The target was a DUF4258 domain-containing protein from Duganella.

Target sequence: MIYISKRGWQHILKHHTGTQMQGSRKKSTFNANEDLVQLINLASQHPPLGKIRNHLVRVFDAGHPVGINRRTGQPTTLVTVLTRLNGELVTMFPGTP

Starting antibody Fv, numbered sequentially along each chain: VH: QVQLVQSGAEVKKPGSSVKVSCKASGGSIDDFGLSWVRQAPGQGLEWMGWIDPLHDLTNYAQKFQGRVIITADESSNTAYMELNSLKSEDTAVYYCAKAMNDDDPTGRIDLARALDIWGQGTMVTVSS VL: DIVLTQTPLSLPVSLGDQASISCRSSQSLVDIFGENALHWYLQKPGQSPKLLIYKVSNRASGVPDRFSGSGSGTDFTLKISRVEAEDLGVYFCSQNFFPFGMTFGAGTKLELK

Co-folded model of the target and the binder:
Amino acid sequence: MIYISKRGWQHILKHHTGTQMQGSRKKSTFNANEDLVQLINLASQHPPLGKIRNHLVRVFDAGHPVGINRRTGQPTTLVTVLTRLNGELVTMFPGTP
Amino acid sequence: QVQLVQSGAEVKKPGSSVKVSCKASGGSIDDFGLSWVRQAPGQGLEWMGWIDPLHDLTNYAQKFQGRVIITADESSNTAYMELNSLKSEDTAVYYCAKAMNDDDPTGRIDLARALDIWGQGTMVTVSS
Amino acid sequence: DIVLTQTPLSLPVSLGDQASISCRSSQSLVDIFGENALHWYLQKPGQSPKLLIYKVSNRASGVPDRFSGSGSGTDFTLKISRVEAEDLGVYFCSQNFFPFGMTFGAGTKLELK
């Protein structure tokens, strides 16, 4: 199960939603109307692909465009979700790492 | 296109540390992942670790966990690899290499990215 | 960890020969999108490695069409239809199950008889 902490949620809202700084697009961002809680629930249904240090990594296809891949500037249907080993959400973003 | 230029050769004593730089040009290091790979004399390639500056992610090969630190500085467009507690078996050429960017504009990024641009290599010699 | 086993480790050839190099993986390299995470590099003497083939069969920019890659799952092959002098060097296969890690085969040295 994936658990949403205040720190993890604030990080996602700050870095991966439509509040990104103009002129310096540093992160991939979700579409403004995307239901991130629904995406987190979908992520919990996918097994982790593996681990980076102490974080479990999930990558899955949401089946619809979820946001902009910063590297290409194009829409993506892919979502990456990182959790701690206990399931605490660390970050999520559209696309892959 | 992107080019990677590394710092010069270094001679180090056992127990010391080395920090190799990898400066990018023709693109921002924030736009791609970067791996560090080493090659001992007469031997094959050994992956050390990787950094994704865009998402603040790093991962290290278990062999180097605790001894290697990989960082990136976007203001100087430079990545660094620091290897601590050097031993004679750390004598090698150290490469930085860029992960291939997506070629699928729909965002179906595969997880199987190759290393398409390599730095020139930095010889690090560890001798007593 | 994924182990890549290359055969042969040394491949003596005459110019114009066909050459074939095998890379076998200890695990399937098929990712969740059905792509195989197997790449080939050539390291010429005194040079950095250069990407030759990515994702089994895709030639990198500037790579001649005499190079071809094939395979899936655990068994992969690099072929050179007509070896030229510029093809001499060490060939490495690699896997990159990004972002978790990368491994390389031990290398195959393509050299003149």
């Amino acid at each position: 199960m994936i658990y949403i902490s205040k720190r993890g949620w604030q990080h996602i809202l700050k870095h991966h939603t439509g509040t990104q700084m103009q002129g310096s697009r540093k992160k991939s961002t979700f579409n403004a109307n995307e239901d991130l809680v629904q995406l987190i629930n979908l992520a919990s249904q996918h097994p982790p692909l593996g681990k980076i240090r102490n974080h479990l990594v999930r990558v899955f296809d949401a089946g619809h465009p979820v946001g902009i891949n910063r590297r290409t500037g194009q829409p993506t249907t892919l979502v990456t979700v990182l959790t701690r080993l206990n399931g605490e959400l660390v970050t999520m973003f559209p696309g892959t790492p | 296109q992107v080019q990677l230029v590394q710092s010069g050769a270094e001679v180090k004593k056992p127990g010391s540390s080395v920090k190799v730089s990898c400066k990018a040009s023709g693109g921002s290091i924030d736009d791609f992942g970067l791996s560090w790979v080493r090659q001992a004399p007469g031997q094959g390639l050994e992956w050390m670790g990787w950094i994704d500056p865009l998402h603040d992610l790093t991962n290290y090969a278990q062999k180097f966990q605790g001894r290697v630190i990989i960082t990136a500085d976007e203001s100087s467009n430079t990545a660094y690899m620091e290897l601590n507690s050097l031993k004679s078996e750390d004598t090698a050429v150290y490469y930085c290499a860029k992960a291939m960017n997506d070629d699928d504009p729909t965002g179906r990024i595969d997880l199987a990215r190759a290393l398409d641009i390599w730095g020139q290599g930095t010889m690090v010699t560890v001798s007593s | 960890d994924i182990v890549l086993t290359q055969t042969p480790l040394s491949l003596p050839v005459s110019l114009g020969d066909q050459a074939s190099i095998s890379c076998r993986s200890s695990q399937s390299l098929v990712d969740i999108f059905g792509e195989n995470a197997l790449h080939w590099y050539l390291q010429k003497p005194g040079q950095s490695p250069k990407l030759l083939i990515y994702k089994v069969s895709n030639r990198a920019s500037g790579v001649p069409d005499r190079f071809s890659g094939s395979g899936s799952g655990t068994d992969f092959t690099l072929k050179i239809s007509r070896v030229e002098a510029e093809d001499l060097g060490v060939y490495f296969c690699s896997q990159n199950f990004f972002p978790f890690g990368m491994t390389f085969g031990a290398g195959t040295k393509l050299e003149l008889k």

All structures and binding changes here were computed, not measured.

## Trial 1

Heavy-chain aspartate 56 to glutamate was paired with heavy-chain arginine 108 to phenylalanine. The original residues formed salt bridges with target Lys27 and Asp61, respectively. Per the model, the pair probably impaired recognition severely. No reliable complex emerged. Phenylalanine cannot form a salt bridge and glutamate's extra length may have displaced the other, but neither substitution was isolated.

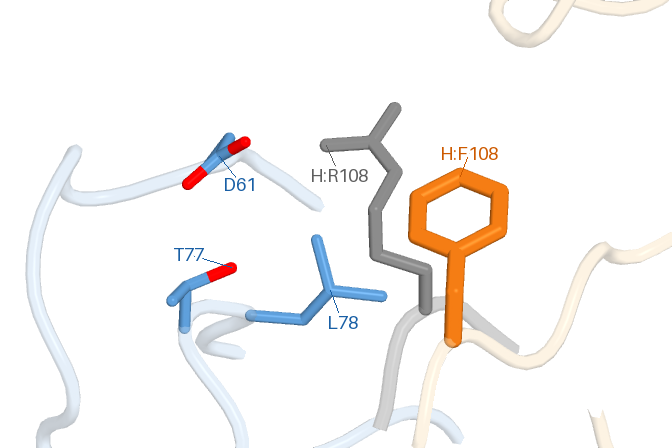
Heavy-chain arginine 108 to phenylalanine near target Asp61, Thr77 and Leu78, with the old side chain gray, the new one orange and the target blue. The close-ups each come from a single predicted structure, whose polar contacts are dashed; the discussion ignores those that don't recur across predictions.

## Trial 2

This trial changed heavy-chain leucine 57 to tyrosine and heavy-chain proline 105 to glutamine. The leucine packed against target Leu82 and Pro97, while the proline grazed target Gln74. Predicted binding weakened sharply, and the antibody could not be placed with confidence. Tyrosine may have been too bulky or polar for that hydrophobic patch, or losing proline may have loosened CDR-H3.

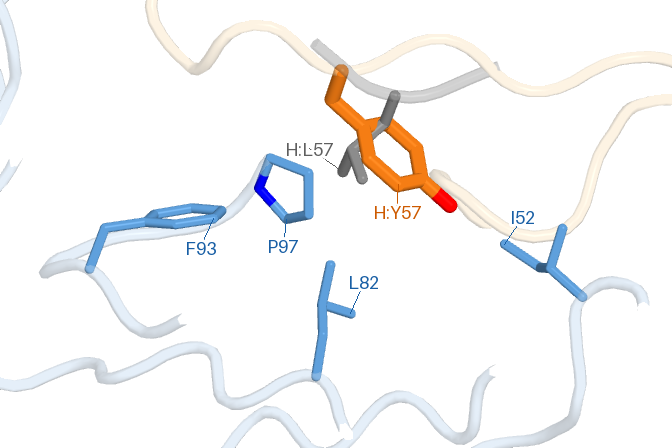
Heavy-chain leucine 57 to tyrosine near target Ile52, Leu82, Phe93 and Pro97.

## Trial 3

The heavy-chain substitutions were proline 53 to aspartate, asparagine 59 to phenylalanine and glycine 107 to tryptophan. Pro53 had no steady contact, Asn59 rested on target Ile52, and Gly107's backbone hydrogen-bonded to target Thr76. Our calculations indicated that the set strongly disfavored complex formation. The pose was uncertain, though large rings in place of small residues could have crowded the interface.

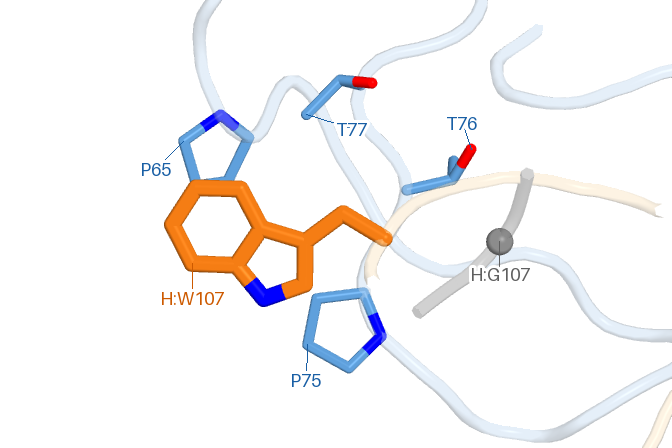
Heavy-chain glycine 107 to tryptophan near target Pro65, Pro75, Thr76 and Thr77.

## Trial 4

Heavy-chain threonine 106 to proline accompanied light-chain proline 99 to leucine. The threonine brushed target Pro75 and Thr76, and the proline lay against target Ile52 and Pro97. Adding these was expected to make little difference to binding. Leu99 kept the same hydrophobic partners, which may explain the tolerance, and Pro106 still brushed Pro75. Heavy-chain Ile109 gained target Val59, while light-chain Phe33 lost target Leu78. Neither substitution was kept.

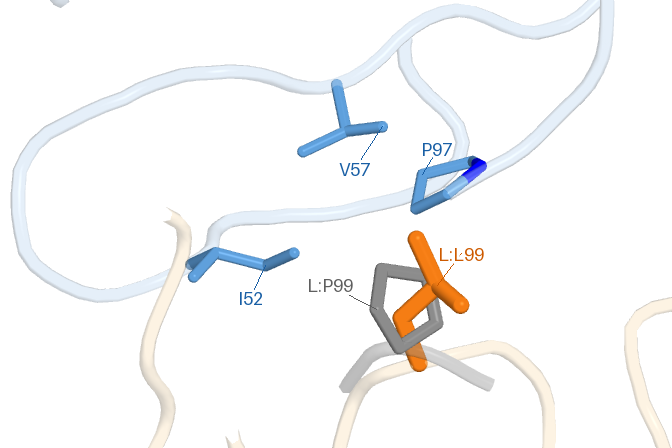
Light-chain proline 99 to leucine near target Ile52, Val57 and Pro97.

## Trial 5

This trial changed heavy-chain aspartate 102 to proline and heavy-chain threonine 106 to glycine. The aspartate grazed target Thr72, and the threonine grazed target Pro75 and Thr76. Per the model, recognition probably stayed intact. Pro102 packed against target Arg71, as heavy-chain Asp31 gained a backbone hydrogen bond to it, and Gly106 made no steady contact. The old side chains apparently contributed little, and the starting design stayed ahead of further trials as the reference.

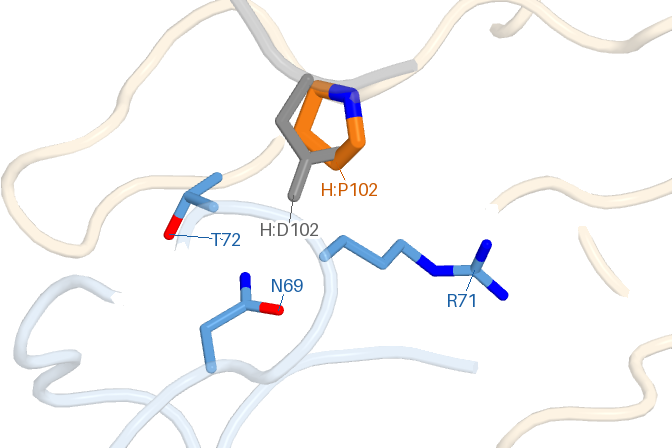
Heavy-chain aspartate 102 to proline near target Asn69, Arg71 and Thr72.

## Trial 6

Heavy-chain histidine 55 to aspartate came with heavy-chain proline 105 to serine. The histidine packed against target Phe93 and Pro97, and the proline skimmed target Gln74. The pair greatly weakened predicted binding, leaving no dependable pose. A carboxylate plausibly suited those nonpolar rings poorly, although Pro105 was also lost, as in trial 2.

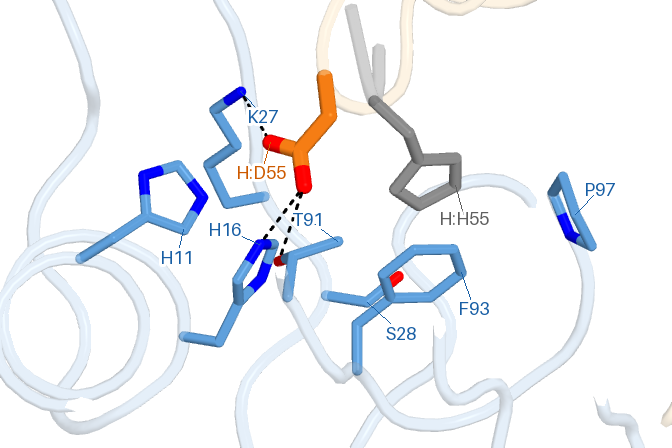
Heavy-chain histidine 55 to aspartate near target His16, Lys27, Phe93 and Pro97.

## Trial 7

The substitutions were heavy-chain leucine 54 to valine and heavy-chain threonine 58 to serine. Leu54 lay against target Arg70 and Arg71 and made a backbone hydrogen bond to target Lys27, while Thr58 hydrogen-bonded to target Arg53. Our calculations indicated a roughly neutral effect on complex formation. Both hydrogen bonds disappeared, but Val54 kept the packing. New contacts may have compensated: heavy-chain Asp30, His55 and Leu57 reached target Arg25, Ser28 and Phe93, respectively. The pair was not kept.

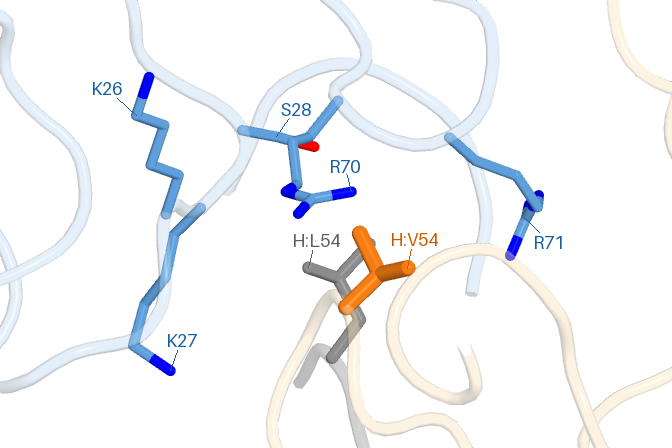
Heavy-chain leucine 54 to valine near target Lys27, Arg70 and Arg71.

## Trial 8

Heavy-chain aspartate 104 to glutamate was combined with light-chain isoleucine 32 to lysine. The aspartate had no steady partner, and the isoleucine packed against target Leu49. Adding these was expected to make binding much tighter, and this became the best design so far.

Lys32 still met Leu49, presumably through its hydrocarbon stem, while Glu104 made no steady contact. Heavy-chain Ile109 gained target Val59 and Phe60, and light-chain Phe33 moved from target Leu78 to Leu49. Better hydrophobic packing may explain the gain, but neither substitution could be credited alone.

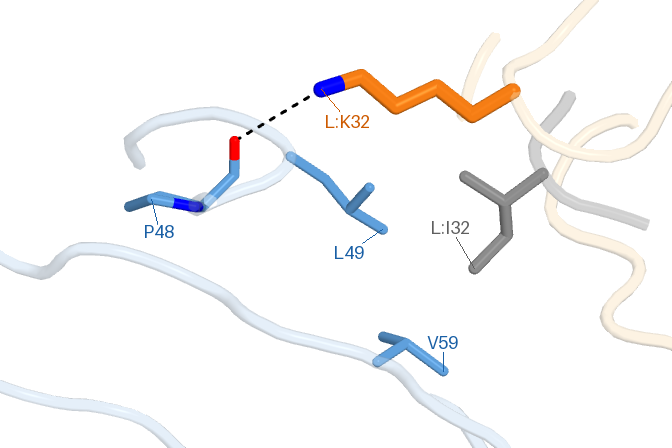
Light-chain isoleucine 32 to lysine near target Pro48, Leu49 and Val59.

## Trial 9

The heavy-chain substitutions were histidine 55 to methionine, threonine 58 to valine and isoleucine 109 to leucine. On the target, His55 touched Phe93, Thr58 hydrogen-bonded to Arg53, and Ile109 packed against Val59, Phe60 and Leu78. Per the model, the set probably damaged recognition badly. No trustworthy pose remained. Losing a ring, losing a hydroxyl or shifting a branch point could each have spoiled the fit.

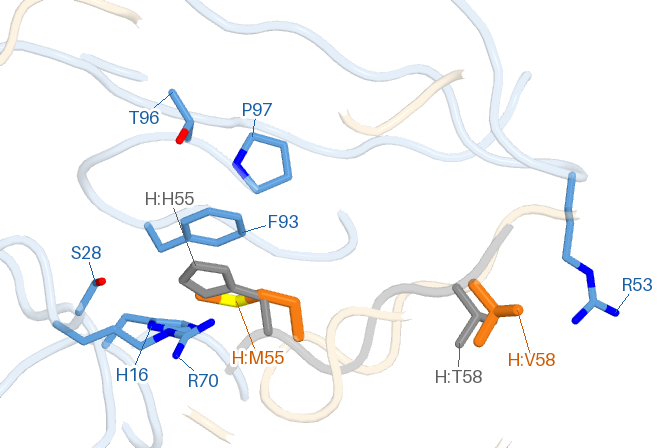
Heavy-chain histidine 55 to methionine and threonine 58 to valine near target Arg53, Phe93 and Pro97.

## Trial 10

Heavy-chain arginine 108 to lysine was paired with light-chain phenylalanine 98 to glutamine. By now the arginine only brushed target Leu78, and the phenylalanine had no steady contact. Predicted binding improved, and both were carried forward.

Neither new residue held a contact, suggesting an indirect effect. Heavy-chain Trp50 and Leu57 gained packing against target Ile52, and heavy-chain Asn59 hydrogen-bonded to the backbone of target Arg53. Light-chain Pro99 lost target Ile52 and Pro97, and light-chain Phe100 lost target Gly50.

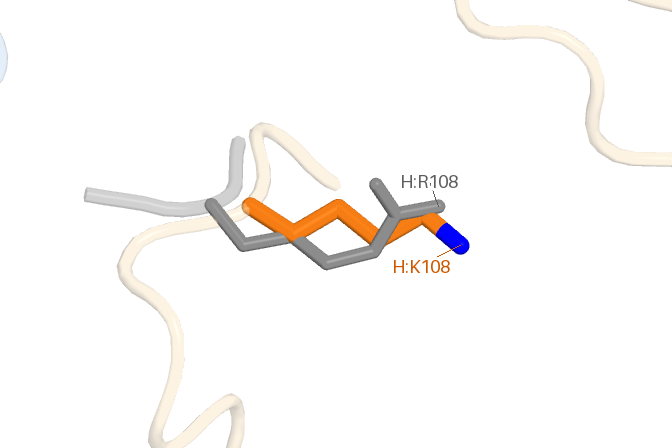
Heavy-chain arginine 108 to lysine, with no target residue close enough to draw.

## Trial 11

This trial changed heavy-chain asparagine 59 to valine and light-chain phenylalanine 100 to leucine. On the target, the asparagine touched Ile52 and bonded to Arg53's backbone, while the phenylalanine covered Ile52, Val57 and Pro97. Our calculations indicated that the pair heavily disfavored complex formation. The binding arrangement was unresolved. Valine's side chain cannot hydrogen-bond, and leucine may have underfilled the ring's space.

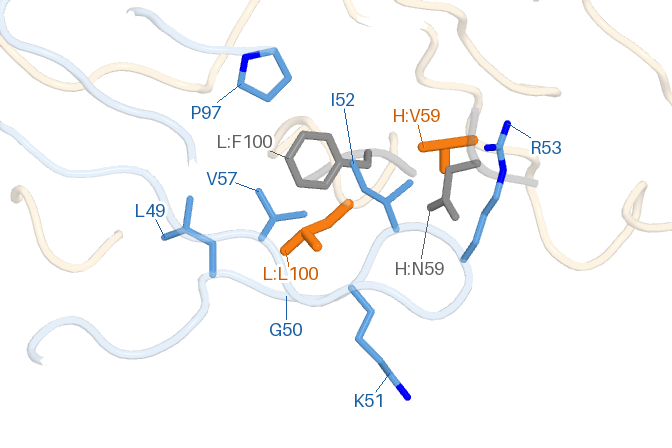
Light-chain phenylalanine 100 to leucine and heavy-chain asparagine 59 to valine near target Ile52, Arg53, Val57 and Pro97.

## Trial 12

Heavy-chain leucine 54 to tyrosine accompanied heavy-chain isoleucine 109 to valine. Leu54 touched target Arg70 and made a backbone hydrogen bond to target Lys27, while Ile109 contacted target Val59, Phe60 and Leu78. Adding these was expected to make binding much weaker. Tyr54 spread across target Lys26, Lys27, Ser28 and Arg70, hydrogen-bonding to the backbone of Lys27 and Ser28, but Val109 retained only Leu78. The lost hydrophobic packing may have outweighed these gains, or tyrosine itself may have strained the fit.

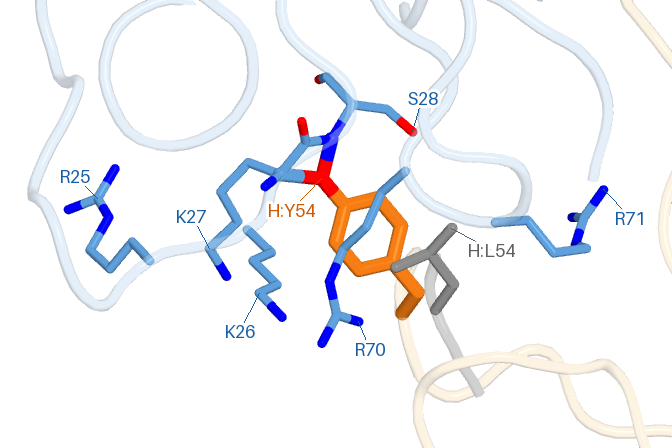
Heavy-chain leucine 54 to tyrosine near target Lys26, Lys27, Ser28 and Arg70.

## Trial 13

Heavy-chain leucine 54 to tyrosine returned with heavy-chain histidine 55 to aspartate. The leucine contacted target Lys27 and Arg70, and the histidine target Phe93. Per the model, recognition was probably greatly impaired. No convincing pose was found. Each substitution had appeared in an earlier unfavorable pair, casting suspicion on both the bulk at 54 and the charge at 55.

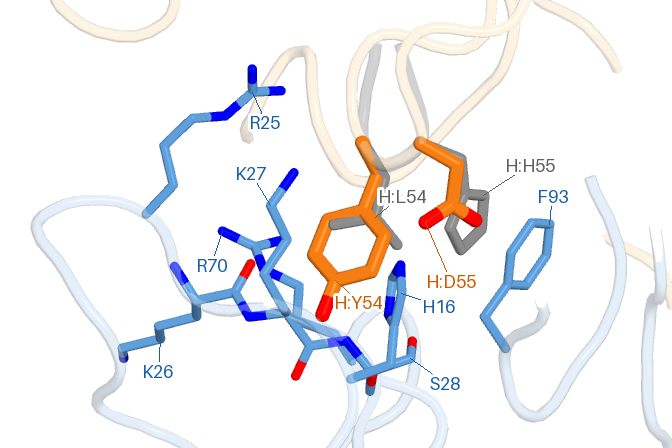
Heavy-chain leucine 54 to tyrosine and histidine 55 to aspartate, laid onto the earlier design's pose near target Lys27, Arg70 and Phe93.

## Trial 14

This trial combined heavy-chain aspartate 30 to asparagine, heavy-chain methionine 100 to glutamine and light-chain valine 30 to leucine. Only the aspartate had a steady contact, a salt bridge with target Arg25. The set improved predicted binding and became the best design so far.

Asn30 merely grazed target Arg70 and Arg71, and the other new residues made no steady contact. However, heavy-chain Glu74 gained a salt bridge with Arg70, and heavy-chain Asp102 gained packing and a salt bridge with Arg71. This rearranged charge pairing may have more than repaid the lost bridge.

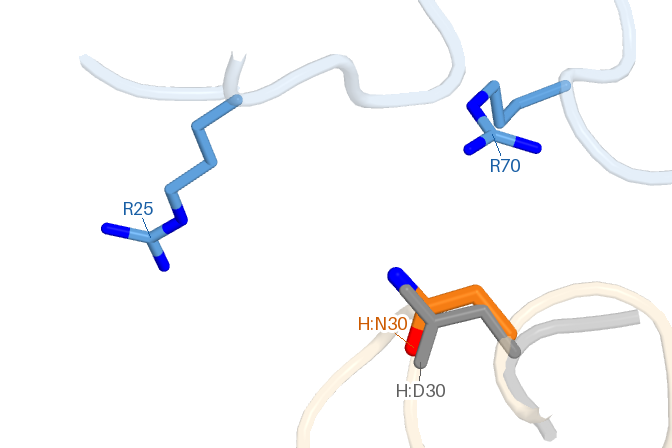
Heavy-chain aspartate 30 to asparagine near target Arg25 and Arg70.

## Trial 15

Heavy-chain glycine 33 to aspartate came with light-chain glutamate 35 to asparagine. The glycine skimmed target Arg71, and the glutamate had no steady partner. Our calculations indicated little effect on complex formation. Asp33 formed a salt bridge with Arg71, while Asn35 found no partner. Heavy-chain Asp52 and Asp102 already paired with that arginine, so another acid may have been redundant. Neither substitution was retained.

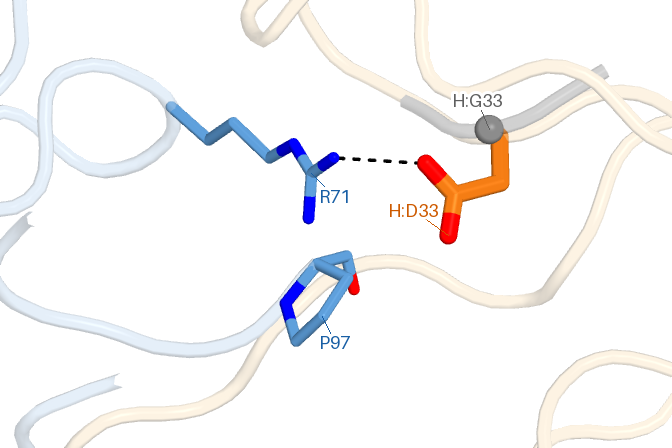
Heavy-chain glycine 33 to aspartate near target Arg71 and Pro97.

## Trial 16

The substitutions were heavy-chain asparagine 30 to serine and light-chain phenylalanine 100 to lysine. The asparagine brushed target Arg70 and Arg71, and the phenylalanine packed against target Ile52, Val57 and Pro97. Adding these was expected to make binding far weaker. Ser30 kept the glancing contacts, whereas Lys100 lost hold of the hydrophobic patch, making the missing ring the likelier cause.

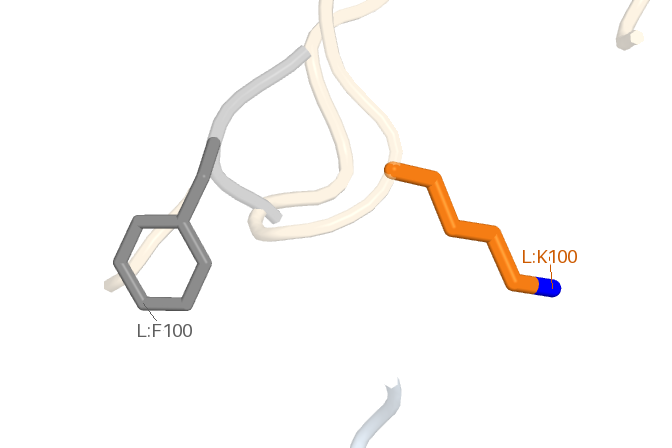
Light-chain phenylalanine 100 to lysine, with the old binder laid onto the new pose and no target residue close enough to draw.

## Trial 17

Heavy-chain aspartate 56 to glycine was paired with heavy-chain leucine 57 to phenylalanine. The aspartate formed a salt bridge with target Lys27, and the leucine touched target Ile52, Leu82 and Phe93. Per the model, the pair probably impaired recognition. Phe57 kept those partners and added target Pro97, but Gly56 made no steady contact. Heavy-chain Leu54, Tyr60 and Glu74 also lost interactions with target Lys27, Arg53 and Arg70, respectively. The extra packing apparently could not offset these losses.

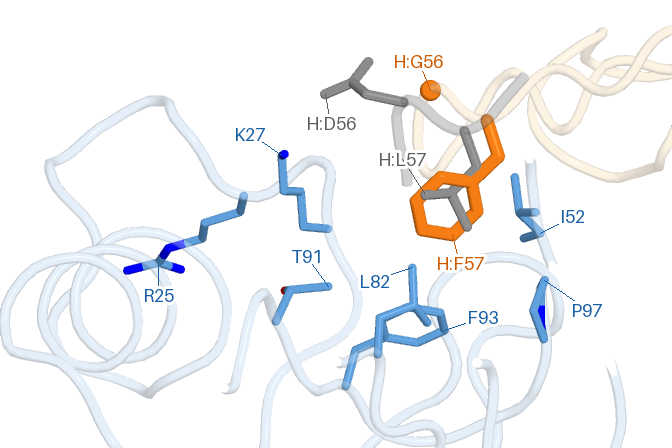
Heavy-chain leucine 57 to phenylalanine and aspartate 56 to glycine near target Lys27, Ile52, Leu82, Phe93 and Pro97.

## Overall result

The best design came from trial 14 and carried the substitutions from trials 8, 10 and 14. It had a confidently modelled interface and was predicted to bind far better than the start.

Final sequence: VH: QVQLVQSGAEVKKPGSSVKVSCKASGGSINDFGLSWVRQAPGQGLEWMGWIDPLHDLTNYAQKFQGRVIITADESSNTAYMELNSLKSEDTAVYYCAKAQNDDEPTGKIDLARALDIWGQGTMVTVSS VL: DIVLTQTPLSLPVSLGDQASISCRSSQSLLDKFGENALHWYLQKPGQSPKLLIYKVSNRASGVPDRFSGSGSGTDFTLKISRVEAEDLGVYFCSQNFQPFGMTFGAGTKLELK

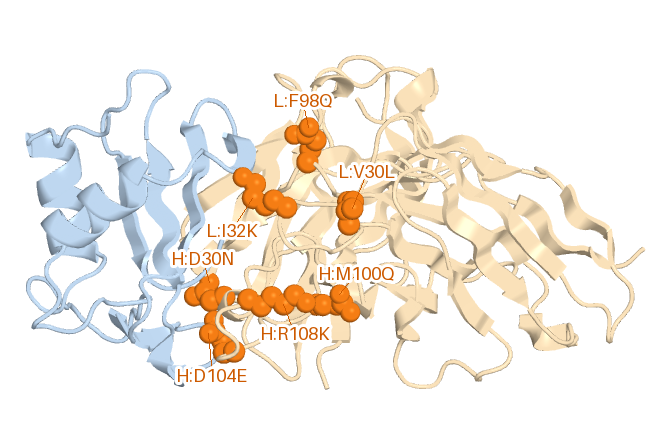
The final complex, with the target pale blue, the antibody pale orange and the substituted side chains as orange spheres.

## What the predictions favored

The predictions favored well-fitted nonpolar contacts: an aromatic ring at light-chain 100 against target Ile52, Val57 and Pro97, and isoleucine at heavy-chain 109 against target Val59, Phe60 and Leu78. Heavy-chain His55 and Leu57 supplied a ring and a medium-sized hydrophobic side chain beside target Phe93.

The target's basic residues called for acids, with heavy-chain Asp56 facing Lys27, Asp31 and Glu74 facing Arg70, and Asp52 and Asp102 facing Arg71. Heavy-chain Thr58 and Asn59 provided hydrogen bonds to target Arg53, and in the final model heavy-chain Glu104 bonded to target Asn69 and Thr76.

The predictions argued against replacing light-chain Phe100, reshaping heavy-chain Ile109, or disturbing heavy-chain 54 to 59 with tyrosines, new charge or lost polar groups. Since substitutions always came in groups, these position-level lessons remained inferences. Extra contacts alone did not ensure a predicted gain, and the improvements came from peripheral changes that seemed to settle neighboring residues against the target.